Tuning an antibody Fv against a bacterial DUF503 protein

A phenylalanine sits between two acidic residues on a strand of our target, a bacterial DUF503 domain-containing protein. That strand and a neighbouring helix rich in charged side chains form most of the site we study.

The target sequence: MTAVGLLTVDLQIPGSRSLKSKRKVVKSIVARLRQRFNVAVAEVDYLDKWQRCLIGVSAVSNDARHVDSQLRKALDSIEGMGLAVILDFEIEIL

The starting antibody Fv: VH: QVQLQQSGPDVVRPGVSVKISCKGSGYWEEMPQMHWVKQSHAKSLEWIGVIFLQVGAAKYNQKFKGKAAITVDKSSSTAYLELARLTSEDSAIYYCASFTGVFYLYYWGQGTSVTVSS VL: DIVLTQSPATLSVTPGDSVSLSCRASQTITLNLHWYQQKSHESPRLLIKYLDELESGIPSRFSGSGSGTDFTLSINSVETEDFGMYFCQQVTSIKGTFGAGTKLELK

A model of the two together, with the target as the first chain:
């Protein structure tokens, strides 16, 4: 059975002083997640904020536990990058 | 290895404030977050909030907005929980706790007992 | 908020008994449910993370299971050091919620 999950991650990027510098950090995070995981990733809110972004991450599989595990690992990877502060997140299996 | 040492017990009158400290040792400064948890007389656990150690910003359970203030002093490796306008309902054990990685509370302080007596 | 309901509130057993502690969620949880043990006069200790992953150093007599809204902590052959409080916690966001706990005590 097809399972789909959504992770949203609310991030602060301390020390960013422009939209350009924030977007550079966000692009790095997005690229590294796409490289490591079979997920779709995008910045989905706070596009005009110098130090804030909301990232959406989605995964699909035939197993809901696998989807949840992949999203959990993606969130852990964001934390381990050290590029941003995770202010909140939400994982939902659809 | 991380160790979390909390301040000692407090007995206070209703209406005053108390400030509980949680001092970390080891590499806890590299941890992203410090959480505070209340354990009431009935033994139940309630999440109070979190402080993000790198930026000093805090988020709160709605129930504790206006009651709790969470701060950090990076120079002393100490997080604080301040409780305002205490009532007997605030009598509890308060824990600081932290994550490694994602999603669960692995390191716990020893707890700080607060007793509000009239 | 997701409400976690633990039952029974108290479970009285003799060492050697096998027991199951229940945690029921108000909404579906897949993997983000954890179990903690708290012995008298101690801080909580993580036992099981992510539904069924036994934390390092925890005896194999502890196990976790469940799906959907119904989750179980099992203790096979209770030992005297196992008496205390057991809490489930869900963490689908940074705000985690706890169940009210089950007290495991000597019969």
């Amino acid at each position: 059975m097809t399972a789909v999950g959504l992770l949203t991650v609310d991030l602060q990027i301390p020390g960013s002083r422009s939209l350009k510098s924030k977007r550079k950090v966000v692009k790095s995070i997005v690229a590294r997640l796409r490289q490591r995981f079979n997920v779709a990733v995008a910045e989905v809110d706070y596009l005009d904020k110098w130090q804030r972004c909301l990232i959406g991450v989605s995964a699909v599989s035939n197993d809901a536990r696998h989807v949840d595990s992949q999203l959990r690992k993606a969130l852990d990877s964001i934390e381990g990058m050290g590029l941003a502060v995770i202010l909140d997140f939400e994982i939902e299996i659809l | 290895q991380v160790q979390l040492q909390q301040s000692g017990p407090d007995v206070v009158r209703p209406g005053v404030s108390v400030k509980i400290s949680c001092k970390g040792s080891g590499y806890w400064e590299e941890m992203p977050q410090m959480h505070w948890v209340k354990q009431s007389h009935a033994k139940s656990l309630e999440w109070i909030g979190v402080i993000f150690l790198q930026v000093g910003a805090a988020k709160y359970n709605q129930k504790f907005k206006g009651k709790a203030a969470i701060t950090v002093d990076k120079s002393s490796s100490t997080a604080y929980l301040e409780l305002a306008r205490l009532t007997s309902e605030d009598s509890a054990i308060y824990y600081c706790a932290s994550f490694t990685g994602v999603f669960y509370l692995y390191y716990w302080g020893q707890g700080t007992s607060v007793t509000v007596s009239s | 908020d997701i409400v976690l309901t633990q039952s029974p509130a108290t479970l009285s057993v003799t060492p050697g008994d096998s027991v199951s502690l229940s945690c029921r969620a108000s909404q579906t949880i897949t993997l983000n449910l954890h179990w903690y043990q708290q012995k008298s006069h101690e801080s909580p200790r993580l036992l099981i993370k992510y539904l069924d992953e036994l934390e390092s150093g925890i005896p194999s007599r502890f196990s976790g299971s469940g799906s959907g809204t119904d989750f179980t902590l099992s203790i096979n052959s209770v030992e005297t050091e196992d008496f205390g409080m057991y809490f489930c916690q869900q963490v689908t966001s940074i705000k985690g919620t706890f169940g009210a706990g089950t007290k495991l005590e000597l019969k």

Numbering runs sequentially along each chain. Antibody residues are marked heavy or light, and unmarked residues belong to the target. Every structure and effect here is a computed prediction, unconfirmed by experiment. Each mutant is compared with the parent sequence, meaning the best design so far.

The heavy F52R, heavy K59F mutant should bind far less avidly than the parent sequence, according to the prediction. In CDR-H2, heavy F52 rests on V85, I86 and L87, and heavy K59 forms a salt bridge with D88. The mutant has no reliable placement, plausibly because it offers charge to a hydrophobic patch and a ring to an acid.

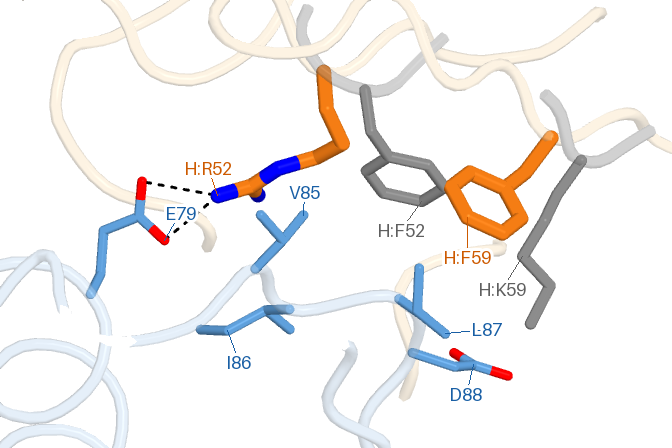
Heavy F52R and heavy K59F near V85, I86, L87 and D88, with old side chains gray, new ones orange and target residues blue. Dashes in these pictures mark polar contacts in a single prediction; the text counts only contacts that most of the models share.

Given heavy F52Y and light I94L, the model expects greatly diminished binding. Light I94, in CDR-L3, lies against D88 and F89 and hydrogen-bonds to D88 through its backbone. An added hydroxyl and a shifted branch look mild, but no dependable complex emerges to show which matters.

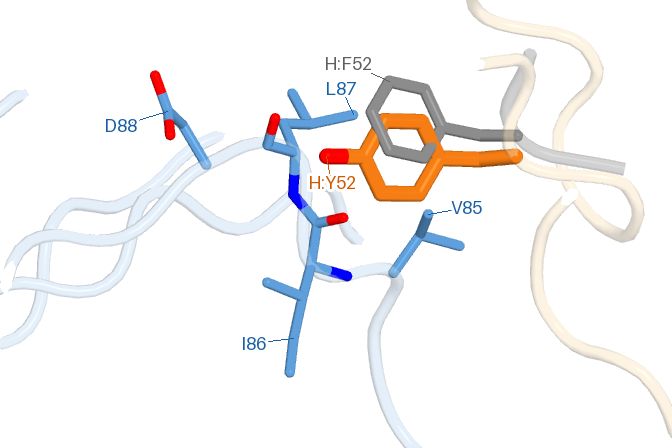
Heavy F52Y, overlaid on the parent's pose, near V85, I86 and L87.

With light L31V and light I94T, the prediction is much worse binding. Light L31, in CDR-L1, touches R65, D68 and S69 on the helix, with a backbone hydrogen bond to D68. Both side chains shrink, which may loosen helix and strand contacts together, though the new arrangement is uncertain.

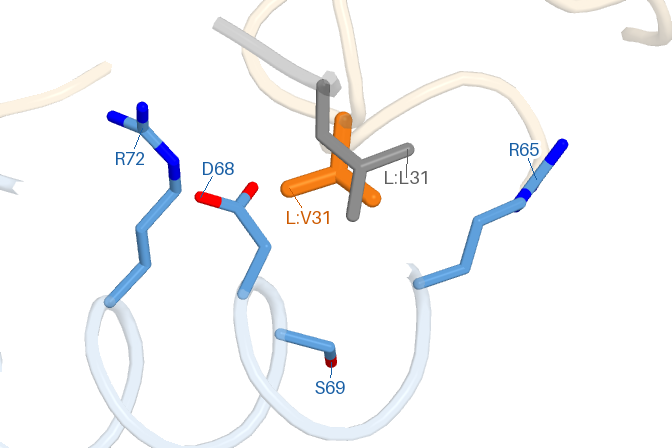
Light L31V near R65, D68 and S69.

The light E53D, light I94G mutant is predicted to bind far less avidly. Light E53, in CDR-L2, pairs with R72. Aspartate keeps the charge with less reach, and glycine removes the side chain lying on D88 and F89. Either could hurt, and the model cannot place this mutant reliably.

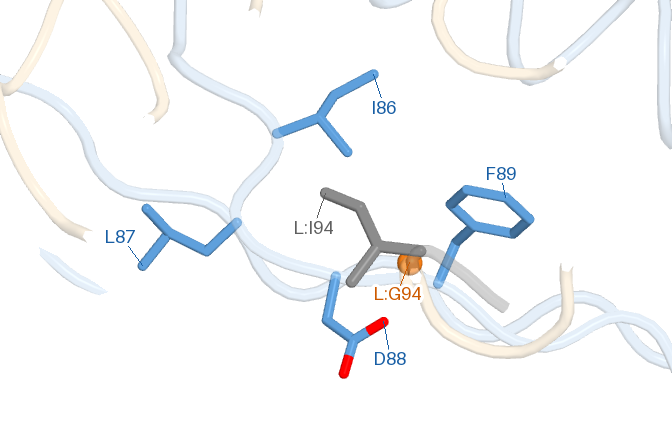
Light I94G, overlaid on the parent's pose, near D88 and F89.

Given heavy P32A and heavy V55T, expected binding drops sharply. Heavy P32 in CDR-H1 meets E79, while heavy V55 in CDR-H2 covers Q12, P14 and V85. Neither replacement holds a lasting contact. Heavy Q54 also leaves V85 and light E53 loses R72, suggesting that small nonpolar contacts help seat the whole Fv.

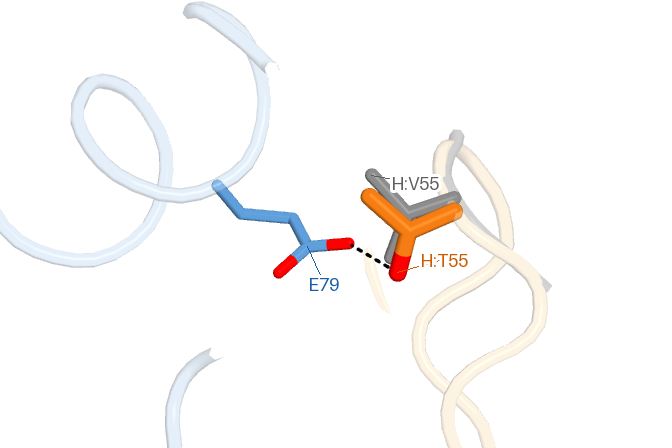
Heavy V55T, with the parent overlaid on the new pose and target E79 drawn.

For heavy K59T with light I94T, the forecast is much worse binding. Both original residues engage D88. Threonine has neither lysine's charge nor isoleucine's hydrophobic bulk, a possible explanation that we cannot check without a trustworthy structure.

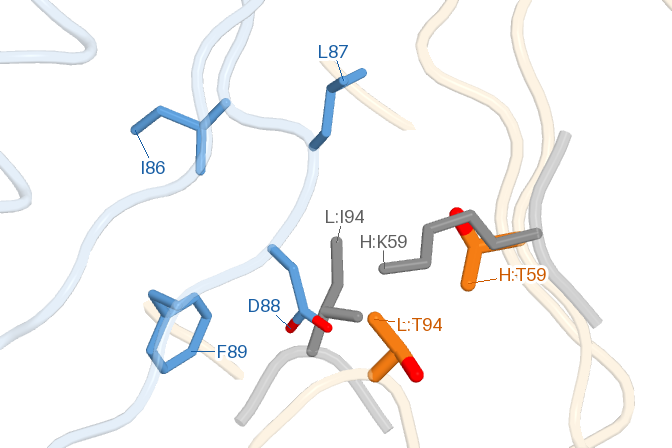
Light I94T and heavy K59T, overlaid on the parent's pose, near D88 and F89.

The heavy F103Y, light Y50R mutant is expected to bind less avidly than the parent sequence, still our starting design. Heavy F103 in CDR-H3 reaches R72, L75, F89 and I91, whereas tyrosine only grazes R72, perhaps because its hydroxyl suits this largely nonpolar surface poorly. Light Y50 leans on R72; arginine instead pairs with D68 but comes close to the like-charged R65. Light L31 also loses its hydrogen bond.

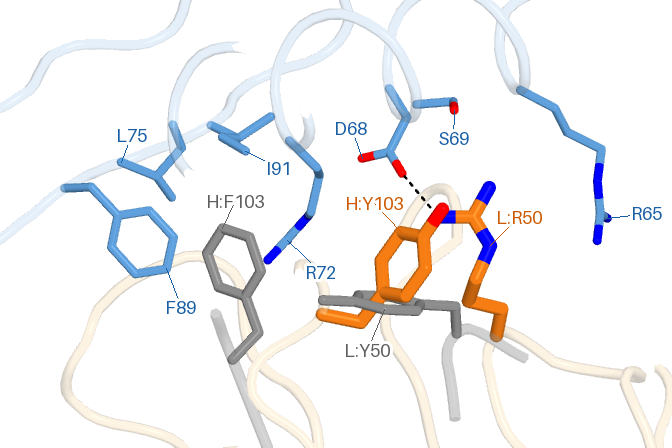
Heavy F103Y and light Y50R among R65, D68, R72, L75, F89 and I91.

Given heavy F103T and light N32F, the model expects improved binding. Heavy T103 retains only F89, while light position 32 trades a hydrogen bond to D68 for a ring spanning D68, R72, F89 and I91. The light chain appears to take over the aromatic link between helix and strand, although the two effects are not separated. This mutant becomes the parent sequence.

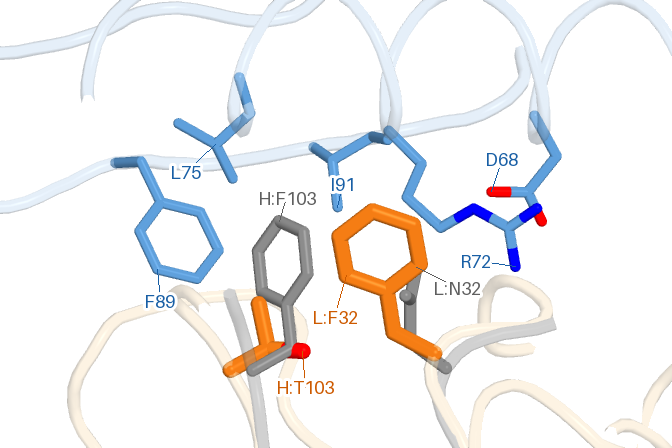
Light N32F and heavy F103T among D68, R72, F89 and I91.

With light T30I and light Y50N, predicted binding is worse. Light position 30 shifts from I91 and E92 to A64, R65, D68 and I93. Light N50 still meets R72, but without an aromatic face for the arginine to lie against, which may outweigh the new contacts.

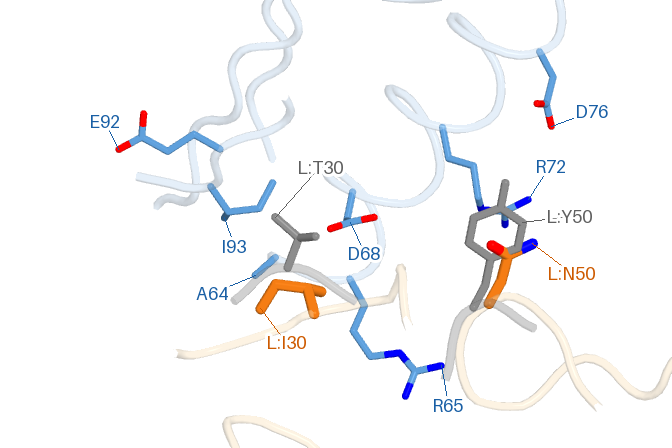
Light T30I and light Y50N near A64, R65, D68, R72 and I93.

The heavy Q54W, light L51W mutant should, by the model, bind less avidly. Heavy W54 meets V85 just as glutamine does. Light W51 presses on R65, which leucine merely brushes, and the neighbouring light D52 loses its salt bridge to R65. Added bulk may be displacing a useful charge pair.

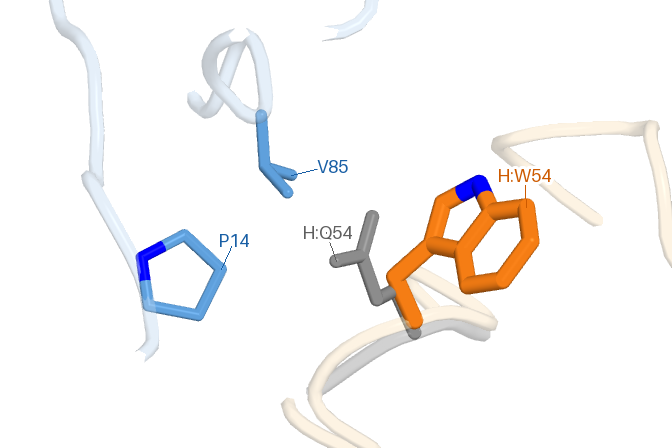
Heavy Q54W near P14 and V85.

Given light L31S and light T92V, expected binding improves. Serine keeps the backbone hydrogen bond to D68 and adds another through its side chain. Valine preserves the backbone pairing with I91 and now lays nonpolar surface against it, while light F32 gains L75. Each replacement seems matched to its partner's chemistry, and both enter the parent sequence.

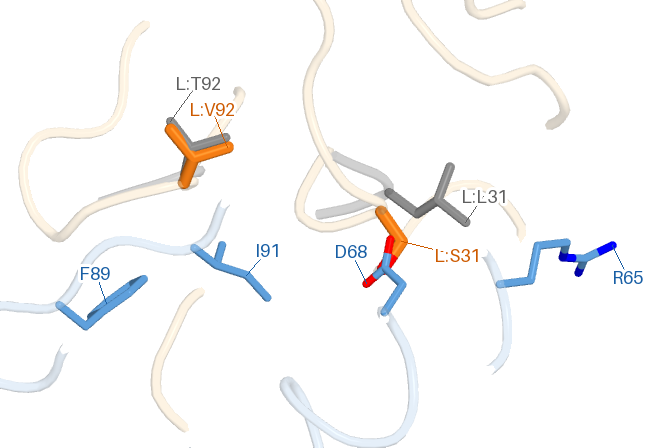
Light T92V and light L31S near R65, D68, F89 and I91.

For light T30G with light S93R, the prediction is better binding. Glycine gives up I91 and E92 and only skims D68 and I93. Light S93 hardly reaches the strand, but arginine forms a salt bridge with E90. Light T28 settles on I93 and light S31 on R65 and D68, although light F32 loses L75 and F89. The new charge pair, a more adaptable CDR-L1, or both may be responsible. Both mutations carry forward.

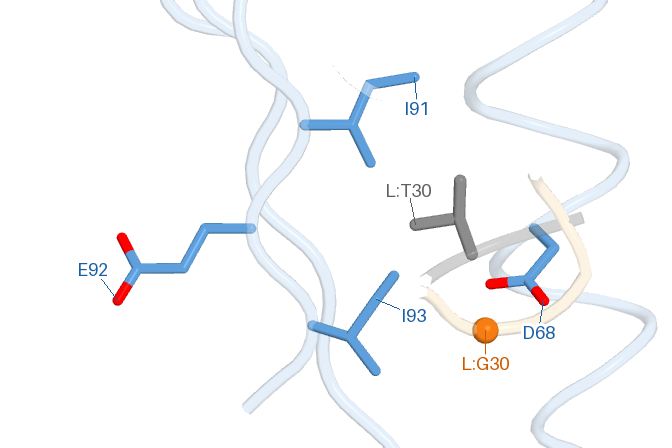
Light T30G near D68, I91, E92 and I93.

The heavy Q54E, light I94L mutant is predicted to bind about as the parent sequence does. Glutamate keeps glutamine's contact with V85, though heavy F52 loses that residue. Leucine forfeits the backbone hydrogen bond to D88 but still covers D88 and F89, which apparently suffices. We keep the parent sequence.

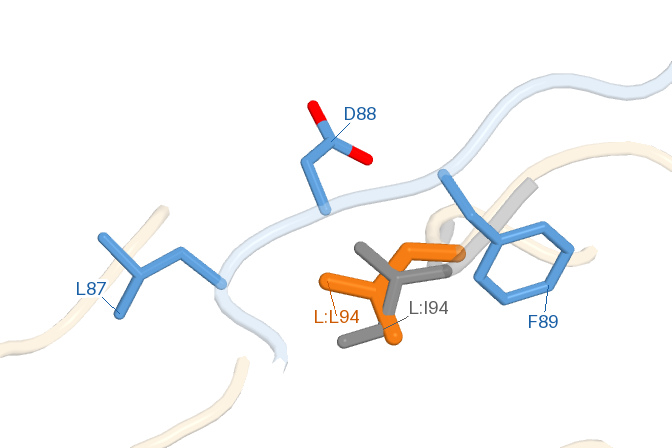
Light I94L near L87, D88 and F89.

Given heavy Q33T and light I94L, the model expects greatly diminished binding and finds no convincing arrangement. Since the previous mutant tolerates light I94L, suspicion falls on heavy Q33T or the combination. Heavy Q33, in CDR-H1, makes only glancing contact with I86, so the contacts do not explain the loss.

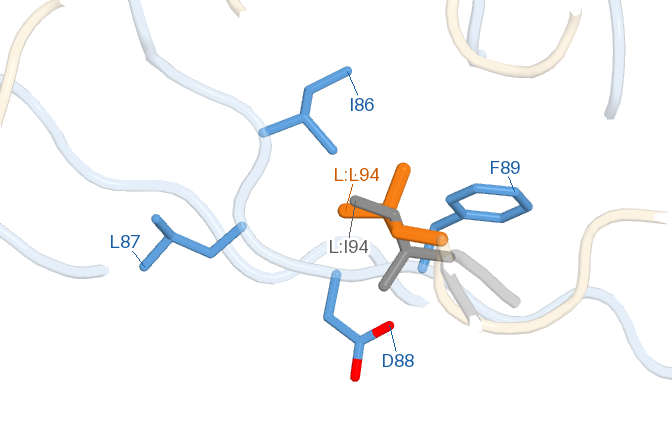
Light I94L beside I86, L87, D88 and F89.

With heavy P32K and light I94L, predicted binding is about the same. Where proline simply touches E79, lysine adds a salt bridge and a hydrogen bond to its backbone. Light L94 again covers D88 and F89 without the backbone bond, and light S31 lies less closely against D68. Gains and losses may cancel, and neither mutation is kept.

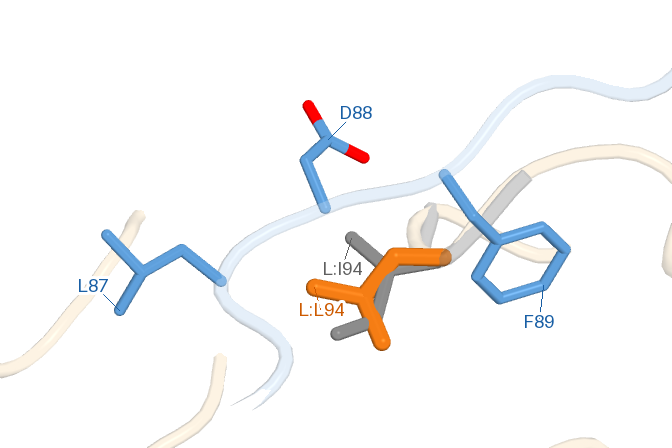
Light I94L with L87, D88 and F89.

The heavy F52Y, light S31Q mutant is expected to bind far less avidly. Tyrosine keeps V85 and L87 and hydrogen-bonds to the L87 backbone. Glutamine exchanges serine's side-chain bond to D68 for bonds to S69, R72 and the R65 backbone, while light L51 loses R65. These contacts do not account for so large a drop, and they caution us against judging a design by its hydrogen bonds alone.

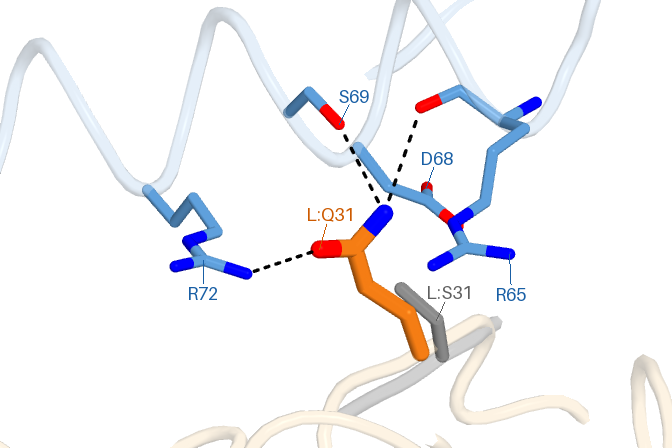
Light S31Q near R65, D68, S69 and R72.

The best design overall carries heavy F103T with light T30G, L31S, N32F, T92V and S93R. Its interface is modelled confidently, and it is predicted to bind far better than the start.

Its sequence: VH: QVQLQQSGPDVVRPGVSVKISCKGSGYWEEMPQMHWVKQSHAKSLEWIGVIFLQVGAAKYNQKFKGKAAITVDKSSSTAYLELARLTSEDSAIYYCASFTGVTYLYYWGQGTSVTVSS VL: DIVLTQSPATLSVTPGDSVSLSCRASQTIGSFLHWYQQKSHESPRLLIKYLDELESGIPSRFSGSGSGTDFTLSINSVETEDFGMYFCQQVVRIKGTFGAGTKLELK

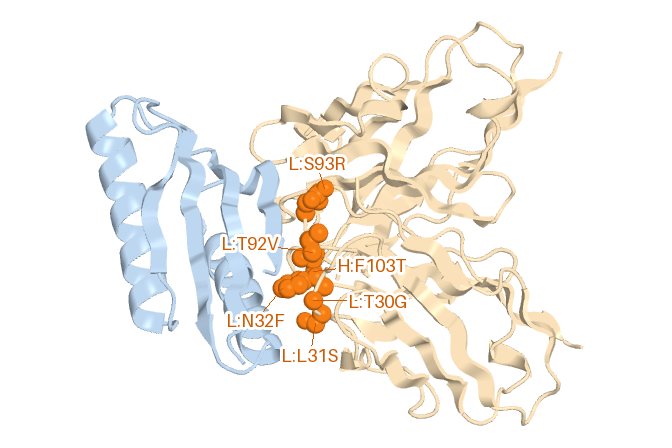
The final complex, with the target pale blue, the binder pale orange and side chains that differ from the start as orange spheres.

What does this target want? Because mutations come in pairs, individual preferences remain inferences. Between helix and strand, the predictions favor an aromatic ring at light 32 together with a smaller threonine at heavy 103, beside the nonpolar heavy V102. Along the strand, they favor hydrophobic side chains at heavy 52, heavy 55, light 92 and light 94, with positive charges at heavy 59 and light 93 facing D88 and E90. Along the helix, they favor serine at light 31 for D68, with glycine before it, tyrosine at light 50, and acids at light 52 and light 53 for R65 and R72.

The predictions argue against more polar replacements for heavy F52 or heavy V55, shrinking light I94, removing the charge of heavy K59, and adding bulk at light 51 or light S31. They also advise care with heavy Q33, which may matter despite scarcely meeting the target.